Fitting an antibody to a helical patch of arsenate reductase

The site on this Mortierellaceae arsenate reductase poses a mixed chemical problem. Much of it is apolar, rich in alanines that offer little to grip, yet among them sit carboxylates and amides that are costly to bury without hydrogen-bond partners. An antibody Fv has to satisfy both kinds of surface.

Target sequence: MKPPMITIYHNPRSAVSREALRLLKQASTHQVFRVDLVQNITESPTAAQVTAICGYLGKGVPERGARMLLVPEARMAHTVAQAIEAIQADPTFLKKPLLVNWVQSRAVIADPPYIVKDFVKGVGLKAGNQ

Starting Fv: VH: DVQLQESGPSLVKPSQTLSLTCSVTGDSVTSNAWSWIRKFPGNRLEYMGYVSRSGRTGYNPSLKSRISITRDTSKNQYYLDLNSVTTEDTATYYCANWYNDYWGQGTLVTVSA VL: DIVLTQSPATLSVTPGNSVSLSCRASQSVLNLLHWYQQKSHESPRLLIKYASERLSGIPSRFRGRGRGTRFRLSINSVETEDFGMYFCQQRFDFPRTFGGGTKLEIK

Folding the sequences together gives this model.
Amino acid sequence: MKPPMITIYHNPRSAVSREALRLLKQASTHQVFRVDLVQNITESPTAAQVTAICGYLGKGVPERGARMLLVPEARMAHTVAQAIEAIQADPTFLKKPLLVNWVQSRAVIADPPYIVKDFVKGVGLKAGNQ
Amino acid sequence: DVQLQESGPSLVKPSQTLSLTCSVTGDSVTSNAWSWIRKFPGNRLEYMGYVSRSGRTGYNPSLKSRISITRDTSKNQYYLDLNSVTTEDTATYYCANWYNDYWGQGTLVTVSA
Amino acid sequence: DIVLTQSPATLSVTPGNSVSLSCRASQSVLNLLHWYQQKSHESPRLLIKYASERLSGIPSRFRGRGRGTRFRLSINSVETEDFGMYFCQQRFDFPRTFGGGTKLEIK
Repeated sequence: MKPPMITIYHNPRSAVSREALRLLKQASTHQVFRVDLVQNITESPTAAQVTAICGYLGKGVPERGARMLLVPEARMAHTVAQAIEAIQADPTFLKKPLLVNWVQSRAVIADPPYIVKDFVKGVGLKAGNQ
Repeated sequence: DVQLQESGPSLVKPSQTLSLTCSVTGDSVTSNAWSWIRKFPGNRLEYMGYVSRSGRTGYNPSLKSRISITRDTSKNQYYLDLNSVTTEDTATYYCANWYNDYWGQGTLVTVSA
Repeated sequence: DIVLTQSPATLSVTPGNSVSLSCRASQSVLNLLHWYQQKSHESPRLLIKYASERLSGIPSRFRGRGRGTRFRLSINSVETEDFGMYFCQQRFDFPRTFGGGTKLEIK
């Protein structure tokens, strides 16, 4: 059985994002999960992925997720459709660090970075101890 | 108010590069994303590509590596270059903003020997 | 690429009557579907954004509805200035794609 995976959309020029990545990697040595690192500044989620992330971030209120997903420079975007178009136009509008667990349908903006510790609770292959 | 105006040749020979200019007034070419769209004879519209605020480009795969979209901030213009044209590239070419609520008037480009 | 199928291809109507134009997407595009009008020798004009949001200055006789794969543009009491081509456009996935158009013409 393959270990679960957590995707991090990372900004290497951000101290917050670097600390989030360090905490995530540290957790992955203890909790047997993989880290999918996305750090190319021009690499962005697809329209389908943005839709899912908005649902995850907003915890069933996708418009809340759309507002959380975007940097302040894109704050005129209030709907999922507007977030998709904003990120397509400029991938740097995606707020980072963003953590996504696709299998568990969860996402978080890891700012402040200690949010990573809560996000990874219970992630990993632990026999009989879940 | 944003205005867009296409300019360039109306006749291009096969195998040559089609080069068009879009002049933008009422907005800065670097504060938005900008598109090229064309309309073929028979009323078929094709989204060709865009250049983003940061200078990133996105191109329709149907044009493969033939297309280039660039801009010149000092002239407040952006450009379309389409290489290796054929008669199938005969169309009316439009520039438009990212949201496609502002369009140029369009320019007909005929590709023929 | 996401394919948009518009029907009918041609719609003949007497002014004063109402019409409905169809646009069907090959996969869900949520509400990222725009409607354009293009009259002879003019540039496309955006009428409806995001399936149902009329742009400022567009007459209230134009109404868009739909979500997912099925969309309609209604024109109540068609006026002579409404004749021309109508296109839908999806903006969900790149490249953006257009439908083949519906020609609205006088009966």

All structures and binding effects here are computed rather than measured, and may be mistaken. Binder residues carry H: or L: for the heavy or light chain, numbered sequentially along each; target residues have no prefix. Each trial modifies the incumbent, the best design so far, and is judged against it.

1. L:Y50F comes with L:R96K. The CDR-L2 tyrosine lies against A81, Q82 and E85 and hydrogen-bonds to E85, which the CDR-L3 arginine salt-bridges. The model suggests that these swaps leave affinity about where it was, so the starting design stays. Phenylalanine covers the same residues and lysine bonds to Q88, while H:Y50 loses its bond to the Q88 backbone. E85 can apparently spare these partners, perhaps because L:R91 is still there.

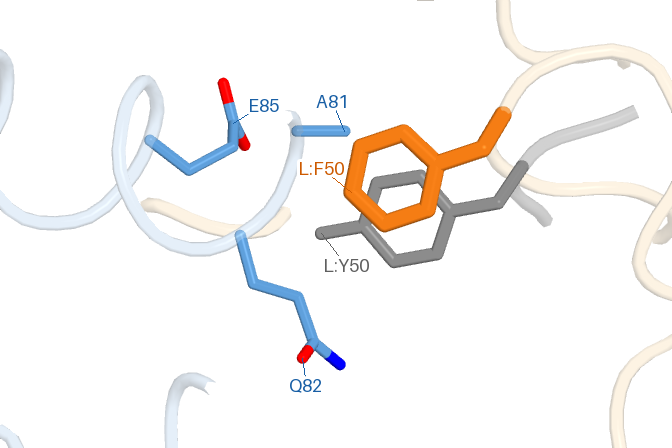
L:Y50F beside A81, Q82 and E85, with the old side chain gray, the new one orange and target residues blue. Here and below, any dashes link polar atoms that lie close in one sampled model; the text goes by what most predictions agree on, which may be fewer bonds.

2. H:W98D and L:F92S replace the CDR-H3 tryptophan covering Q88 and A89 and the CDR-L3 phenylalanine covering A47 and A48. If the binder takes on both, its engagement will likely be severely impaired. No reliable complex emerges, so we can only infer that trading large rings for small polar groups removes too much apolar contact.

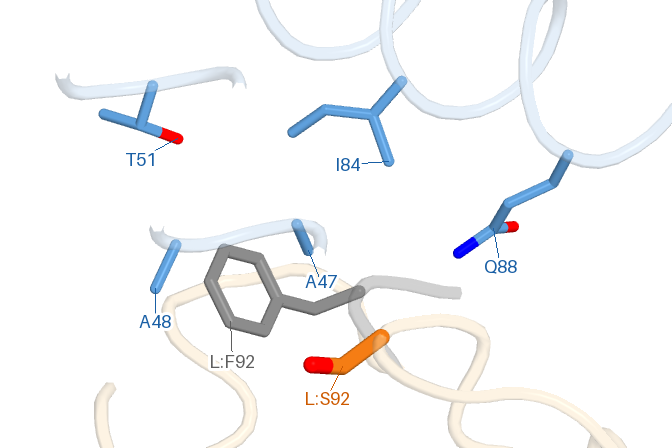
L:F92S with A47, A48, T51, I84 and Q88.

3. H:R56F is paired with L:R91S. The CDR-H2 arginine only grazes T42 and P91, whereas L:R91 salt-bridges E85. With these swaps, predicted binding appears enhanced, and both enter the incumbent. The phenylalanine settles against I41, P91 and T92; the serine hydrogen-bonds to E85 and, through its backbone, to Q88. H:S54 also gains bonds to D90, and H:Y50 reaches A89. A ring plausibly suits the largely apolar loop edge better than a charge, though either swap could be responsible.

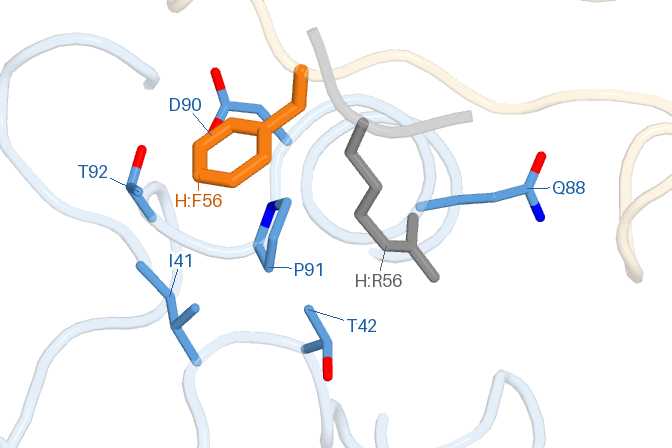
H:R56F with I41, T42, Q88, D90, P91 and T92.

4. H:F56E alters that new ring over I41, P91 and T92, and L:L30T shortens a CDR-L1 leucine touching T51. Here the prediction is much weaker binding. The model cannot place the antibody with confidence. A carboxylate on an apolar patch near D90 is a reasonable suspect, but the threonine may contribute.

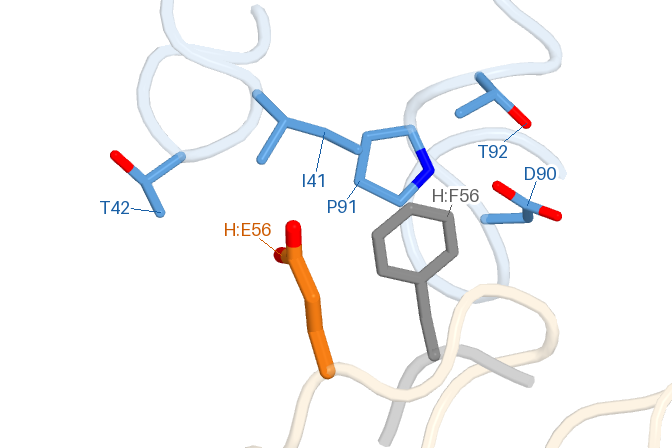
H:F56E with I41, T42, D90, P91 and T92.

5. H:S54R replaces a serine bonded to D90 through both backbone and side chain, while L:F92L removes the ring over A47 and A48. The computed effect on binding is a reduction. Arginine salt-bridges D90 and bonds to T92, but the backbone bond disappears and H:F56 loses P91. Leucine keeps A47 but not A48. The new ion pair seemingly cannot repay the looser fit.

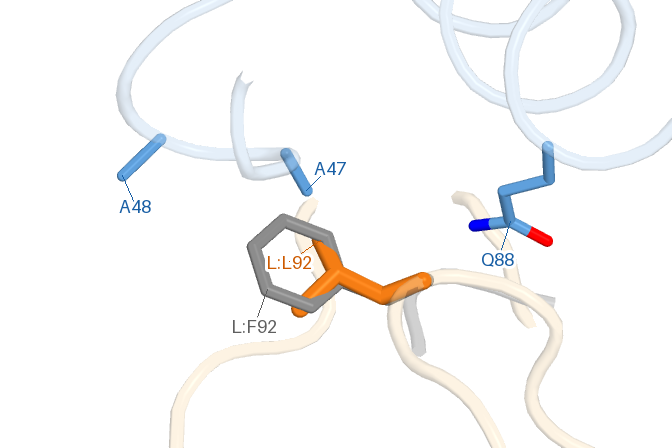
L:F92L with A47, A48 and Q88.

6. L:S91R and L:F92Y change neighbors: the serine bonded to E85 and Q88, and the ring over A47 and A48. The model suggests affinity is essentially unchanged, and neither is kept. Arginine restores the E85 salt bridge, and tyrosine touches A47 and I84. Meanwhile H:F56 loses T92, and H:W98 loses a bond it had acquired to the E85 backbone. Gains and losses may simply cancel.

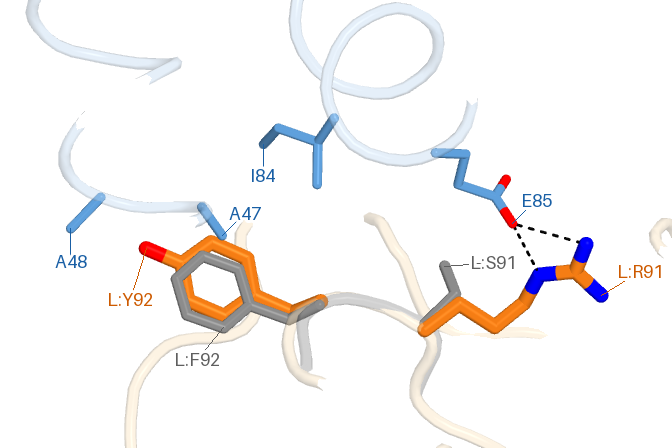
L:F92Y and L:S91R with A47, A48, I84 and E85.

7. H:S54N changes the serine holding D90, and H:W98Y the tryptophan that covers Q88 and A89 and bonds to the E85 backbone. With both, engagement will likely be preserved, and the incumbent stands. Asparagine keeps a side-chain bond to D90. Tyrosine retains A89 and the E85 backbone bond and adds a bond to Q88, although L:S91 loses its own there. Similar chemistry seems to do a similar job.

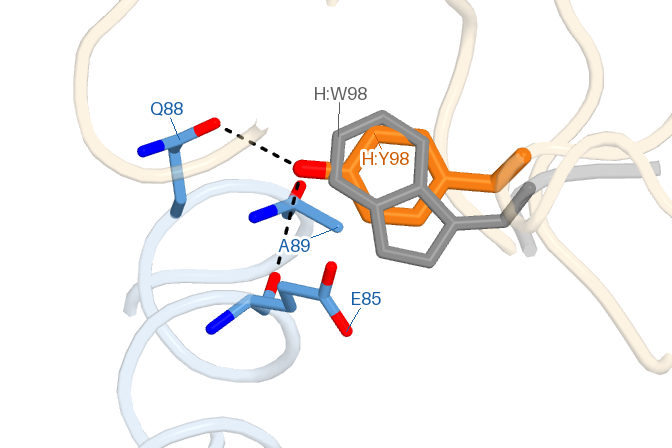
H:W98Y with E85, Q88 and A89.

8. L:N31L replaces a CDR-L1 asparagine that just brushes A81, and L:F92V the ring over A47 and A48. In their presence, predicted binding appears unaffected, so the incumbent remains. Leucine finds no lasting contact, valine only skims A47, I84 and Q88, and L:R96 gains a bond to Q88. The contacts do not readily explain why losing this ring costs so little.

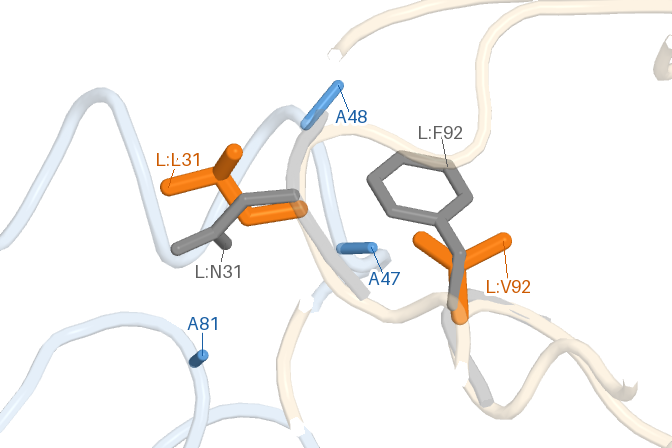
L:F92V and L:N31L with A47, A48 and A81.

9. L:H34S replaces a histidine at the fringe of E85, and L:Y50I the tyrosine spanning A81, Q82 and E85. This variant is expected to bind far worse. No dependable binding geometry is found. A branched isoleucine may be a poor substitute for a flat ring along the helix, and shrinking the histidine could compound that.

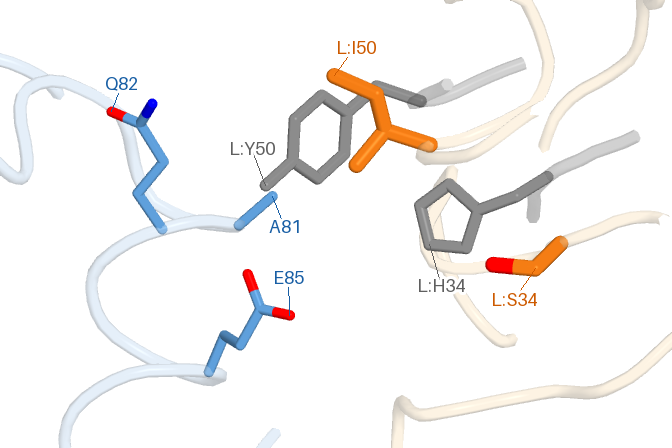
L:Y50I and L:H34S with A81, Q82 and E85.

10. L:L30M changes the leucine against T51, and L:S91E the serine bonded to E85 and Q88. The predicted effect is a large reduction in binding. The model settles on no convincing arrangement. Repulsion between the new glutamate and E85 is the natural inference, though the methionine is not tested separately.

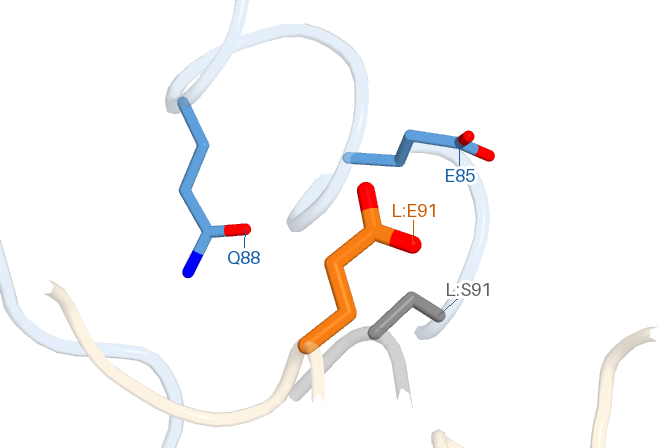
L:S91E with E85 and Q88.

11. H:Y50L removes the CDR-H2 tyrosine that touches A89 and bonds to the Q88 backbone; L:Y50R removes the one along A81, Q82 and E85. The model suggests lower affinity than before. Leucine hardly reaches Q88 or A89. Arginine salt-bridges E85 but gives up the broad helix contact, and L:S91 sits less snugly against E85. Charge pairing apparently cannot replace what these rings supply together.

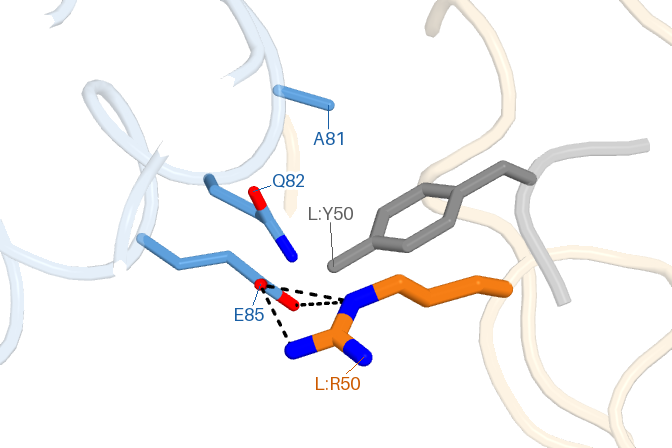
L:Y50R with A81, Q82 and E85.

12. H:W98F trims the ring that covers Q88 and A89 and bonds to the E85 backbone, while L:F92W enlarges the one over A47 and A48. If the binder takes on both, engagement will likely be enhanced, and they join the incumbent. Phenylalanine keeps Q88 and A89 without the hydrogen bond. Tryptophan spans A47, A48 and I84, retaining the backbone bond to Q88. That wider apolar coverage may explain the gain, though the swaps are not separated.

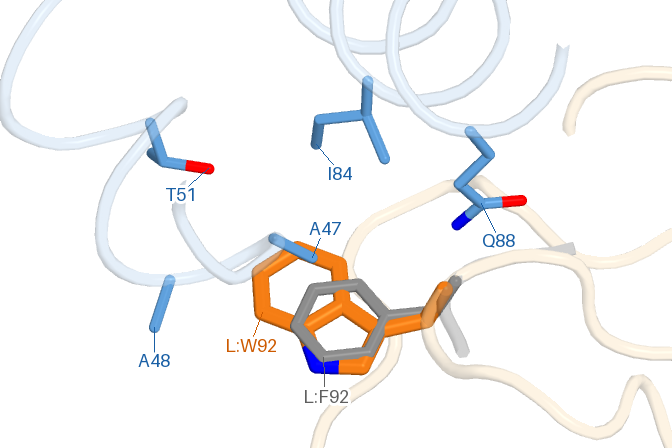
L:F92W with A47, A48, T51, I84 and Q88.

13. H:S54A removes a hydroxyl from a residue now bonded to D90 and T92, and H:F56I replaces a ring now spanning I41, T42, P91 and T92. With these swaps, modelled binding appears diminished. Alanine makes only glancing contact, and isoleucine keeps just I41 and P91. H:R53 gains a salt bridge to D90 and H:A33 meets A89, apparently too little to offset the lost bonds and coverage.

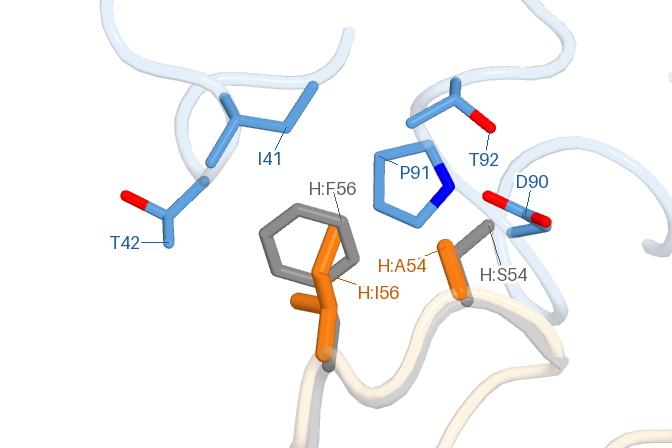
H:F56I and H:S54A with I41, T42, D90, P91 and T92.

14. L:S91R again replaces the serine bonded to E85 and Q88, now with L:W92L in place of the indole across A47, A48 and I84. This variant is predicted to bind much worse. Arginine salt-bridges E85, but leucine loses A48 and I84, and L:H34 loses a bond it had formed to E85. Since arginine was tolerated beside tyrosine in trial 6, the missing indole may matter more, although trial 8 shows that size alone is not the rule.

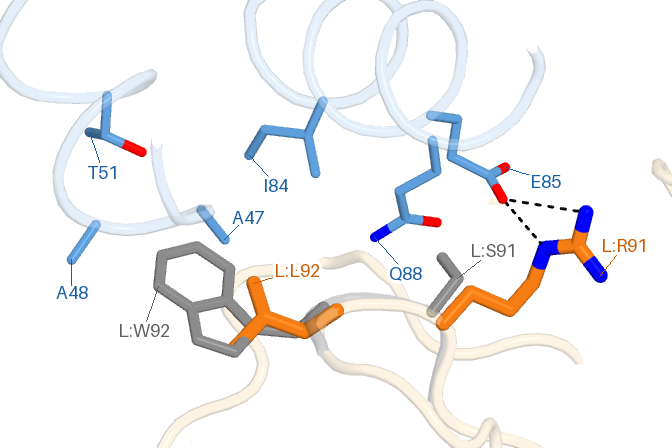
L:W92L and L:S91R with A47, A48, T51, I84, E85 and Q88.

15. L:L30V changes a leucine that by now has no persistent target contact, and L:Y50D the tyrosine along A81, Q82 and E85. The computed effect is a steep drop in binding. The complex cannot be modelled with any assurance. Aspartate is the likelier cause, since it both removes the ring and brings negative charge toward E85.

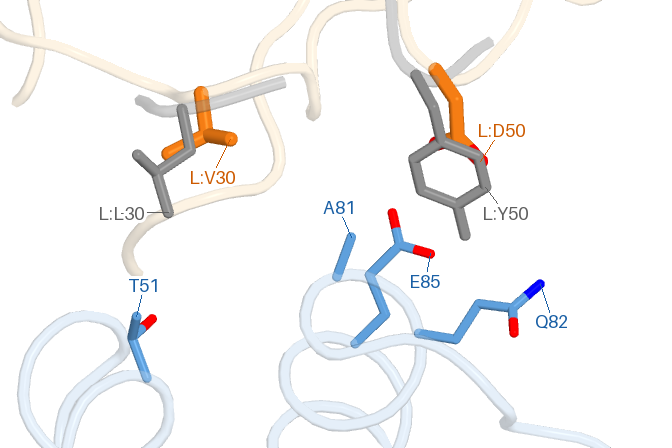
L:Y50D and L:L30V with T51, A81, Q82 and E85.

16. L:L30Q and L:F94L change residues in CDR-L1 and CDR-L3, neither of which touches the target consistently. The model suggests higher affinity than before, and both are kept. Glutamine hydrogen-bonds to T51, and leucine rests against Q88. Each turns an idle position into a contact, so either or both may help.

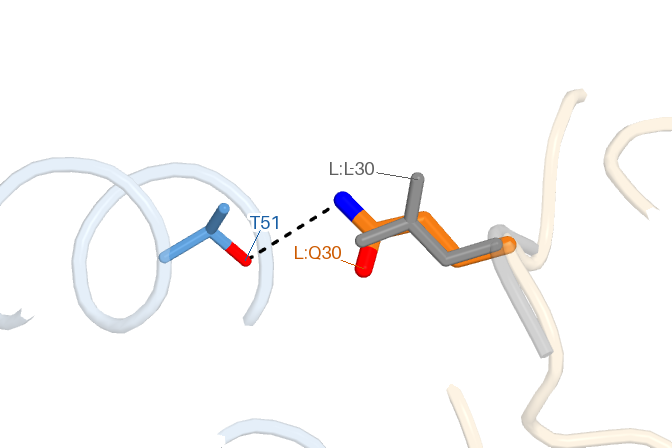
L:L30Q with T51.

The best design overall is that of trial 16, carrying H:R56F, H:W98F, L:L30Q, L:R91S, L:F92W and L:F94L. It is predicted to bind far better than the starting Fv, with a confidently modelled interface.

Final Fv: VH: DVQLQESGPSLVKPSQTLSLTCSVTGDSVTSNAWSWIRKFPGNRLEYMGYVSRSGFTGYNPSLKSRISITRDTSKNQYYLDLNSVTTEDTATYYCANFYNDYWGQGTLVTVSA VL: DIVLTQSPATLSVTPGNSVSLSCRASQSVQNLLHWYQQKSHESPRLLIKYASERLSGIPSRFRGRGRGTRFRLSINSVETEDFGMYFCQQSWDLPRTFGGGTKLEIK

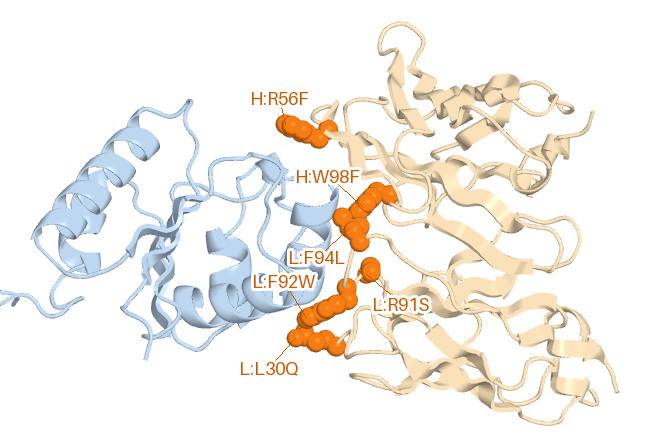
The final complex, with the target pale blue, the binder pale orange and side chains that differ from the start as orange spheres.

What this target wants, as far as these paired swaps allow us to infer, is broad rings on its shallow surfaces and well-placed donors at its acids. The predictions favor aromatics at L:50 along A81, Q82 and E85, at H:50 and H:98 over Q88 and A89, and at H:56 against I41, T42 and P91. At L:92 they favor tryptophan bridging A47, A48 and I84, though tyrosine and even valine were tolerated in place of phenylalanine.

Among polar contacts, the favored arrangement surrounds E85 with L:H34, L:Y50, L:S91 and L:R96, and holds D90 with H:S52 and H:S54. At the rim, glutamine at L:30 pairs with T51 and leucine at L:94 meets Q88. The predictions argue against acidic side chains at L:50, L:91, H:56 or H:98, against stripping several rings at once, and against giving up a close fit for a salt bridge.